Reading a nanobody interface with YbeY

The target is the endoribonuclease YbeY from Gemmatimonadota, possibly just one domain of it: MLMGVARRVLAWERAPAGSRVEITLLSAAAMRRLNRRATGRRGLTDVIAYALPQPDGRLVGDVYICPAAAARVARNGVGMNEELMRLAVHGTLHVLGYDHPESARRTRSAMWRLQERYVQRLVRSRR

The starting binder is a nanobody of 121 residues: QVQLQESGGGLVQAGGSLRLSCAASGRTSGIVLMGWYRQAPGKERELVATITRYGYTRYADSVRGRFTIARDNAKNTVYLQMNSLNPEDTAVYYCNAFSVDEATQDITDYWGQGTQVTVSS

Folding the sequences together gives this model.
């Protein structure tokens, strides 16, 4: 499911042929350890994305998602599958080079609006 | 079930350079992060540098600009180029690999045996 989400976002963004995103699910304990080692931050996060643009223009990256952390922030009426899709879209957009503020203004960013459009397209296609 | 083999340590004069290598073998497909840590006598092991499988890097502030981590995914090998060495870089350097077990979604740490780097003044 989530690998398919990443592939759809890459296609919608017209990423160069050969671009790819790997999505890996981690337990809360594993995500805490990765977050500490990779970013220096303590605590739990729901998604970590690593982008490495290739010299030939291909966009490649890793997205790590913690379902347990996602479950803690899922809103009333928003299913776990939709939240996981949101995280996969979010991580893929980071691999593609999009960015946002780290603050509460994140939800007003151009990246956030694009993310939500893609999430809604995915939700409609599953109904 | 990952084995790490380090090489490249040794004795070097201050201002000199060394290149460490760490080759991973075994079940390497789950490795998501590799890196170098160091431990000086009487001190705790500390981060030196990490690299993801697609090349995103992170460095300790004390080595930024002097050390470079690189990865050859075809060989599952990570390198640490250490330039402008000073005596405070003297330590045992350990290679680390973080591997994901997809069945449990947990990470297993693998560590090398360590290689000594000694920087004389």
């Amino acid at each position: 499911m989530l690998m398919g989400v990443a592939r759809r976002v890459l296609a919608w963004e017209r990423a160069p042929a050969g671009s790819r995103v790997e999505i890996t699910l981690l337990s809360a304990a594993a995500m805490r350890r990765l977050n500490r080692r990779a970013t220096g931050r303590r605590g739990l996060t729901d998604v970590i994305a690593y982008a490495l643009p290739q010299p030939d223009g291909r966009l490649v990256g890793d997205v790590y998602i913690c379902p347990a952390a996602a479950a803690r922030v899922a809103r009333n009426g928003v299913g776990m599958n939709e939240e996981l899709m949101r995280l996969a879209v979010h991580g893929t957009l980071h691999v593609l080079g999009y960015d946002h503020p780290e603050s509460a203004r994140r939800t007003r960013s151009a990246m956030w609006r694009l993310q939500e459009r893609y999430v809604q397209r995915l939700v409609r296609s599953r109904r | 079930q990952v084995q790490l083999q380090e090489s490249g340590g040794g004795l070097v004069q201050a201002g000199g350079s060394l290149r460490l290598s760490c080759a991973a073998s075994g079940r390497t497909s789950g490795i998501v992060l590799m890196g170098w840590y160091r431990q000086a006598p009487g001190k705790e092991r500390e981060l030196v540098a990490t690299i993801t499988r697609y090349g995103y890097t992170r460095y300790a502030d004390s080595v930024r600009g002097r050390f470079t981590i690189a990865r050859d995914n075809a060989k599952n090998t990570v390198y640490l180029q250490m330039n402008s060495l000073n005596p405070e870089d003297t330590a045992v350097y350990y290679c680390n690999a973080f591997s994901v077990d997809e069945a449990t979604q947990d990470i297993t740490d693998y560590w090398g045996q360590g290689t000594q780097v000694t920087v004389s003044s």

The site includes a helical stretch of the target carrying Ala30, Arg33, Leu34 and Arg37, and strands carrying Thr24, Leu26, Tyr50 and Tyr64. Numbering runs sequentially along each chain, without an antibody scheme. All structures and binding changes here are computed predictions, not observations. Each trial makes substitutions in the working design, the best binder so far, and the residues named as their contacts belong to the target.

Trial 1 makes L33F, G55I and F98E. The binder's Phe98 in CDR3 rests against the target's Arg33, Leu34 and Arg37, while Leu33 in CDR1 grazes Leu34 and Arg37, and Gly55 in CDR2 grazes Leu52. Predicted binding is greatly weakened, and no reliable pose emerges. Despite the nearby arginines, glutamate may suit this partly hydrophobic patch poorly, though the added bulk elsewhere could also be responsible.

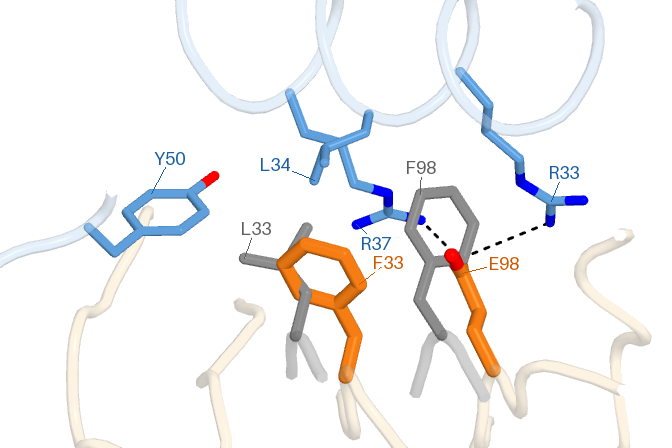
F98E and L33F near the target's Arg33, Leu34 and Arg37, with old side chains gray, new ones orange and target residues blue. Each close-up shows one of several predicted models, with close polar atoms joined by dashes; some don't hold up in repeat predictions, and the text doesn't count them.

Trial 2 makes Y54S, R58Q and D106E. In CDR2, Tyr54 hydrogen-bonds to the target's Arg20 and lies across Glu22, Leu52 and Val60 through Asp62, while Arg58 bonds to the Arg37 backbone. Asp106 in CDR3 bonds to Ser27. This binder should bind more avidly, by prediction, and becomes the working design. Ser54 hydrogen-bonds to the target's Asp62, Gln58 to the Ala38 backbone, and Glu106 to Ser27. The small serine may let CDR2 settle better, offsetting the binder's lost Arg53 salt bridge to Asp62.

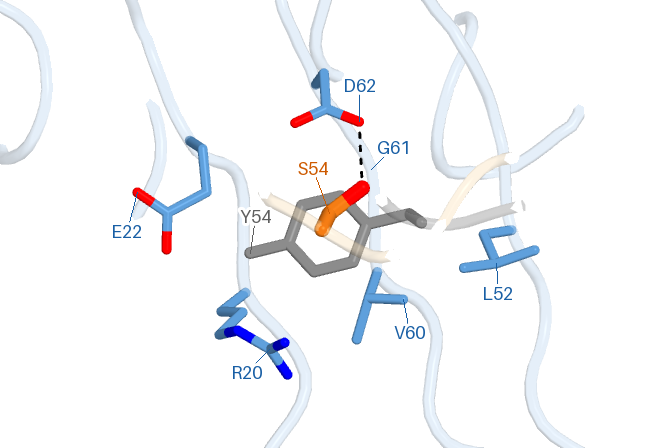
Y54S among the target's Arg20, Glu22, Leu52 and Asp62.

Trial 3 makes Y56L, N96H and I107R. Tyr56 in CDR2 leans on the target's Tyr50. In CDR3, Asn96 hydrogen-bonds to Arg37, and Ile107 contacts Leu26 and Ala30. So edited, the binder is expected to bind far less strongly, with no dependable placement. One plausible cost is putting a positive charge against nonpolar residues beside the target's Arg33.

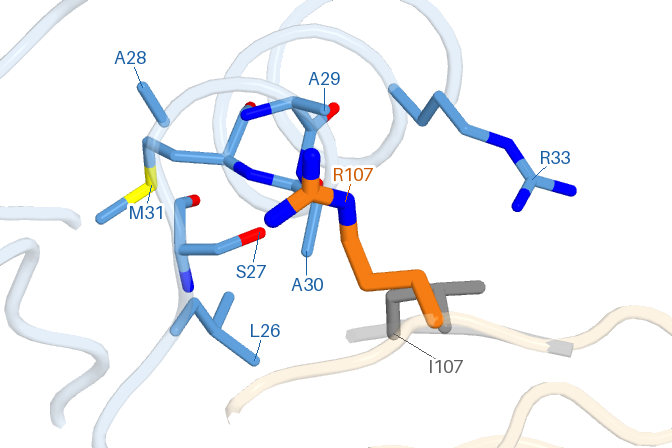
I107R, laid onto the earlier pose, near the target's Leu26, Ala30 and Arg33.

Trial 4 makes F98Y, V100A and T108L in CDR3. Phe98 covers the target's Arg33, Leu34 and Arg37, Val100 meets Thr24 and Leu26, and Thr108 has no steady partner. The computed call is weaker binding. Tyr98 gains a hydrogen bond to the target's Arg37 but loses Arg33, Ala100 hardly reaches its partners, and Leu108 finds none. Lost packing probably outweighs the new bond.

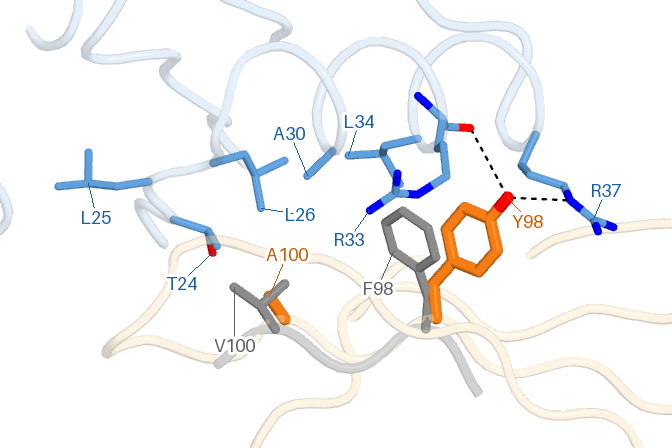
F98Y and V100A facing the target's Thr24, Leu26, Leu34 and Arg37.

Trial 5 makes Y56F and N96K, changing the ring against the target's Tyr50 and the amide bonded to Arg37. Modelled avidity falls far below the working design's, and the pose is uncertain. Lysine beside arginine invites repulsion, although the missing tyrosine hydroxyl cannot be excluded as a cause.

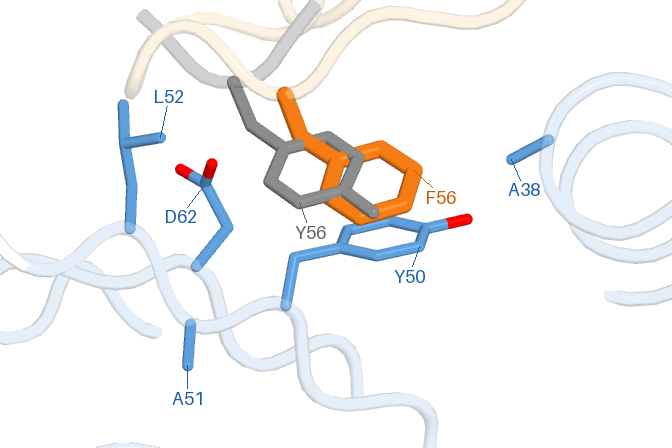
Y56F near the target's Tyr50 and Leu52.

Trial 6 makes V32K, T52K and E106D. Val32 in CDR1 touches the target's Thr24 and Tyr64, Thr52 in CDR2 touches Tyr50 and bonds to Asp62, and Glu106 bonds to Ser27. With these changes, the binder is predicted to bind less strongly. Its pose shifts, Lys52 forms salt bridges with the target's Glu22 and Asp62, and Asp106 forms one with Arg33. These apparently fail to repay the loss of the binder's Val32 packing and Ser54 hydrogen bonds.

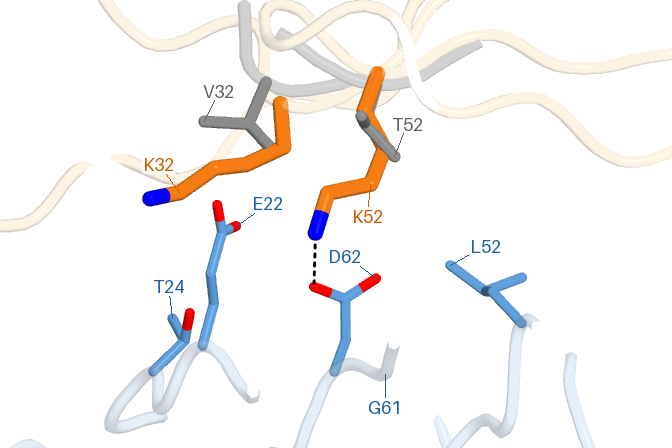
T52K and V32K near the target's Glu22, Thr24 and Asp62, with the old binder laid onto the new pose.

Trial 7 makes S54I and D109T. Ser54 bonds to the target's Asp62, and Asp109 in CDR3 forms salt bridges with Arg33 and Arg37. Predicted binding drops sharply, leaving no trustworthy pose. Isoleucine has no hydroxyl and threonine no charge, so two polar anchors are probably lost together.

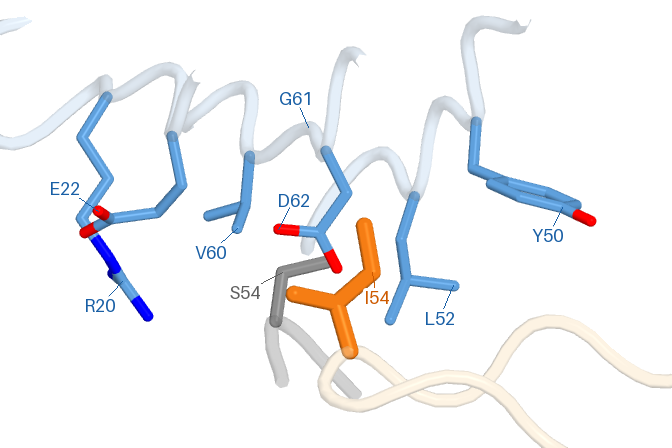
S54I beside the target's Gly61 and Asp62.

Trial 8 makes V32L and E106M, at the contact with the target's Thr24 and Tyr64 and the hydrogen bond to Ser27. The model suggests this binder should bind far less avidly, and cannot place it reliably. Leucine may crowd the strand surface, and methionine is a poor hydrogen-bond partner.

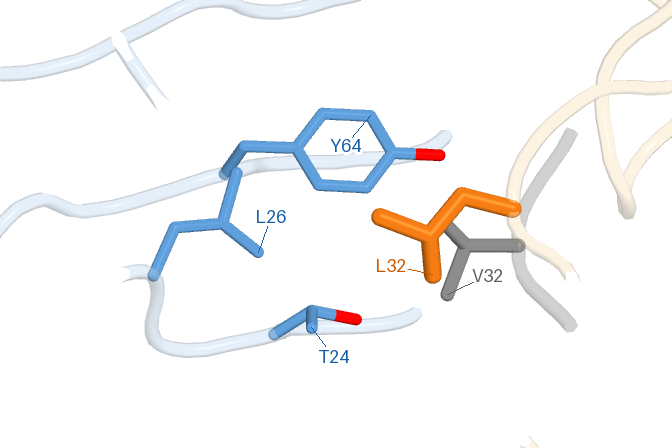
V32L near the target's Thr24, Leu26 and Tyr64.

Trial 9 makes L33G, G55V and Y56V. Leu33 rests on the target's Arg37, Gly55 skims Leu52, and Tyr56 meets Tyr50. Altered this way, the binder is expected to hold much less strongly, with its position unresolved. Two packing side chains shrink, and valine may restrict a loop shape that glycine allows.

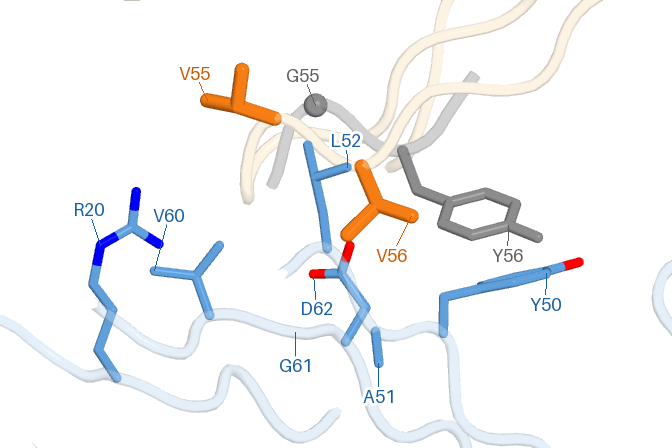
Y56V and G55V near the target's Tyr50 and Leu52.

Trial 10 makes G55I, F98M and D109Y. Gly55 lies at the edge of the target's Leu52, while Phe98 and Asp109 both engage Arg33 and Arg37. The prediction is greatly weakened binding without a credible pose. Removing the acid from the arginine pair is a likely cost, as is replacing glycine again.

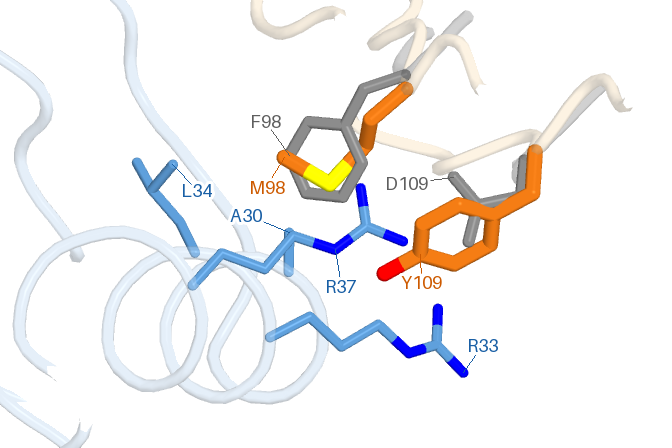
F98M and D109Y against the target's Arg33, Leu34 and Arg37.

Trial 11 makes S54R, Y56L and Q105Y. Ser54 bonds to the target's Asp62 and Tyr56 touches Tyr50, while Gln105 in CDR3 runs along Leu25 and Leu26, with backbone hydrogen bonds to Ser27. This variant should be much less avid, according to the model, which finds no convincing arrangement. Bulkier residues might disturb the close backbone approaches in both loops.

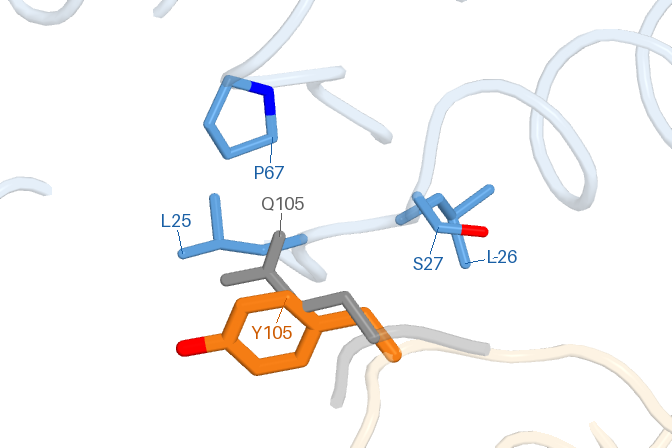
Q105Y beside the target's Leu25, Leu26 and Ser27.

Trial 12 makes V32T, T52H and D109L. Val32 contacts the target's Thr24 and Tyr64, Thr52 contacts Tyr50 and Asp62, and Asp109 pairs with Arg33 and Arg37. With these substitutions, binding is predicted to be far less strong, and the docking is unreliable. Leucine cannot form salt bridges, which may explain part of the decline.

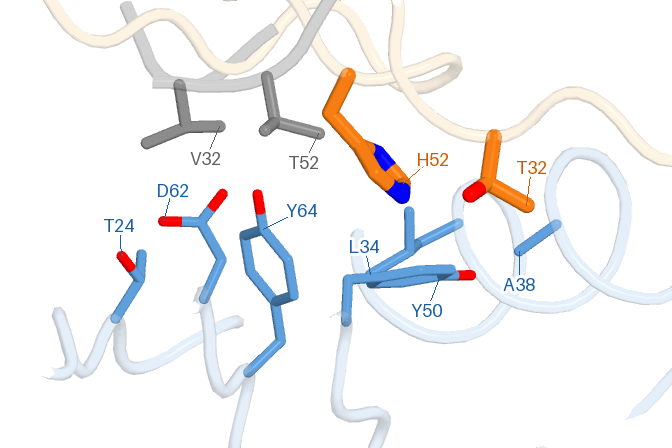
T52H and V32T near the target's Tyr50, Asp62 and Tyr64.

Trial 13 makes V32I, Y56S and I107L, whose original residues meet the target's Thr24 and Tyr64, Tyr50, and Leu26 and Ala30, respectively. Computed binding is greatly weakened. In a shifted pose, Ile32 reaches the target's Leu34 and Tyr50, Ser56 has no steady contact, and Leu107 trades Leu26 for Arg33. The binder's framework Tyr37 loses its bond to Arg37, suggesting that even conservative changes may help unseat the interface.

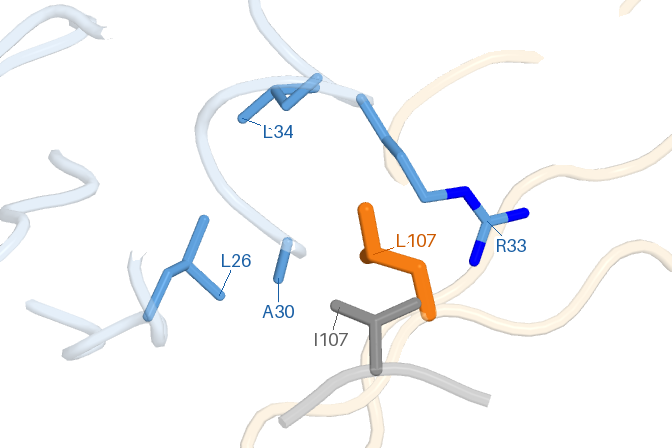
I107L among the target's Leu26, Ala30, Arg33 and Leu34.

Trial 14 makes Q58R and E102Y. Gln58 bonds to the target's Ala38 backbone, and Glu102 in CDR3 has no steady contact. The binder is expected to bind more avidly and becomes the working design. The restored Arg58 bonds to the backbone of the target's Arg36 and Arg37 and contacts Ala38 and Thr39, while Tyr102 just brushes Thr24. Arginine plausibly suits the carbonyls exposed at this helix end, although its effect is not isolated.

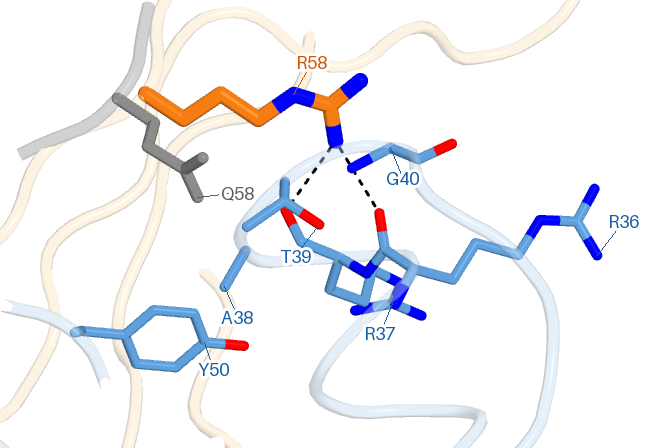
Q58R beside the target's Arg36, Arg37, Ala38 and Thr39.

Trial 15 makes Y56W, F98Y and V100L, at contacts with the target's Tyr50, its Arg33, Leu34 and Arg37 patch, and its Thr24 and Leu26. So changed, the binder is predicted to bind much less strongly and has no settled pose. All three side chains grow, so crowding is a reasonable guess.

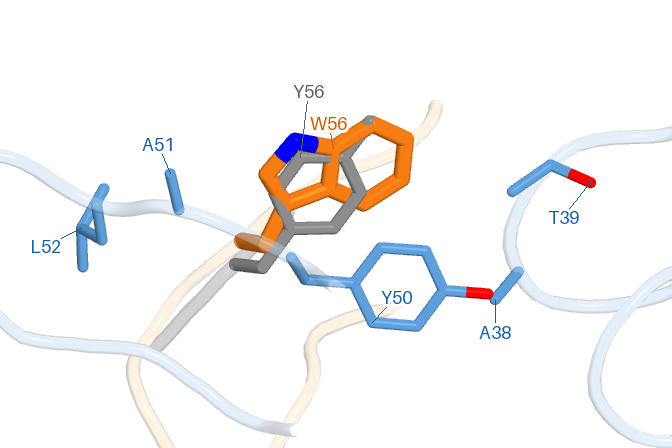
Y56W near the target's Ala38, Tyr50 and Leu52.

Trial 16 makes S54Y, R58D and F98D. Ser54 bonds to the target's Asp62, Arg58 to the helix end, and Phe98 covers Arg33, Leu34 and Arg37. The modelled result is far weaker binding, with no secure placement. Aspartate cannot donate hydrogen bonds to carbonyls and offers little nonpolar surface, so both new acids are suspect.

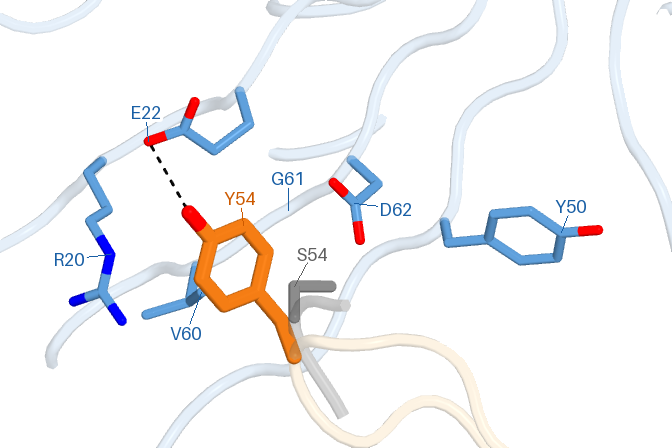
S54Y near the target's Arg20, Glu22 and Asp62.

Trial 17 makes T52N, R53P and F98L. Thr52 touches the target's Tyr50 and bonds to Asp62, Arg53 bonds to Thr24, and Phe98 spans Arg33, Leu34 and Arg37. By prediction this binder should be more avid, and it becomes the working design. Asn52 and Pro53 both rest on the target's Tyr50, and Leu98 keeps only Arg37. The binder's Ser54 now bonds to the Ala51 backbone, and its Val32 and Ile107 reach Leu34. Proline may steady CDR2 while the smaller leucine lets neighbors close in.

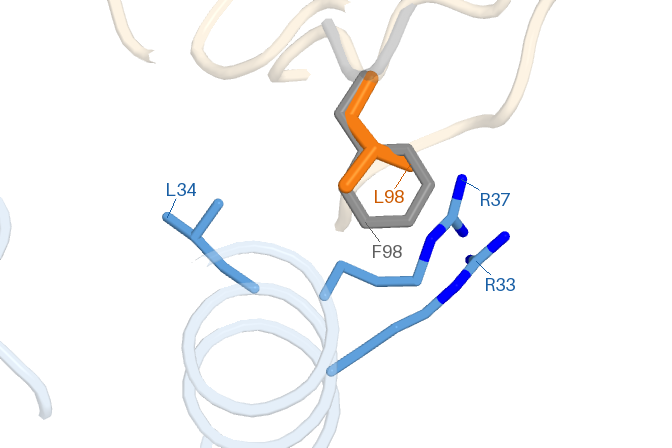
F98L against the target's Arg33, Leu34 and Arg37, with the old binder laid onto the new pose.

Trial 18 makes P53Y, S54Y and I107T. Pro53 touches the target's Tyr50, Ser54 bonds to Ala51, and Ile107 contacts Ala30, Arg33 and Leu34. With these edits, binding is expected to be far less strong. Tyr54 spreads from the target's Tyr50 to Asp62, but Tyr53 finds no steady partner and Thr107 loses Leu34. The binder's Asp109 also loses its salt bridge to Arg33. Broad contact by one ring seems unable to offset these losses.

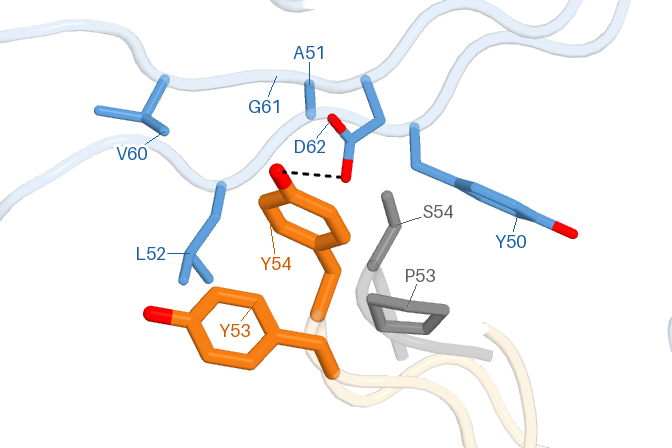
S54Y and P53Y near the target's Tyr50, Leu52 and Asp62.

The best design overall comes from trial 17 and carries T52N, R53P, Y54S, F98L, E102Y and D106E. It has a confidently modelled interface and far better predicted binding than the start: QVQLQESGGGLVQAGGSLRLSCAASGRTSGIVLMGWYRQAPGKERELVATINPSGYTRYADSVRGRFTIARDNAKNTVYLQMNSLNPEDTAVYYCNALSVDYATQEITDYWGQGTQVTVSS

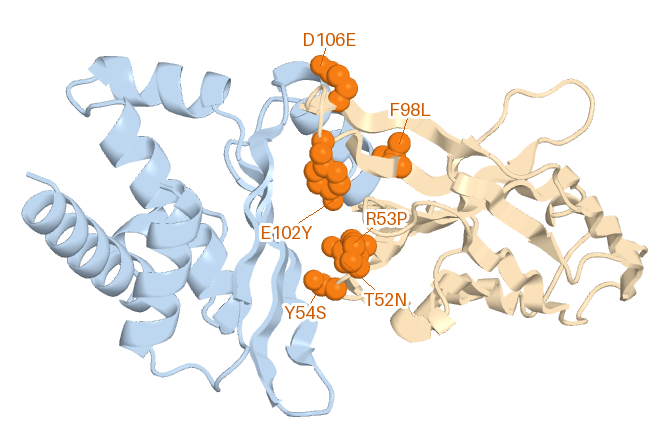
The final complex, with the target pale blue, the binder pale orange and side chains that differ from the start as orange spheres.

The predictions favor a binder that surrounds the target's Arg33 and Arg37, with acidic Asp109 pairing with both, and Tyr37 and Asn96 hydrogen-bonding to Arg37. They favor moderately sized hydrophobic residues at binder positions 32, 33, 98, 100 and 107, covering the target's Leu26, Ala30, Leu34 and Tyr64 and the arginine stems. The binder's Gln105 and Glu106 hold the target's Ser27, and its Arg58 bonds to the backbone at the helix end. Around the target's Tyr50, the preference is for a compact CDR2 with Asn52, Pro53 and Ser54, keeping Gly55 and Tyr56.

The predictions argue against positive charge at binder positions 96 and 107, acids at 98, bulk at 54 and 55, and removal of the charge at 109. Because substitutions always come in groups, these are inferred preferences, and none is established for a single residue alone.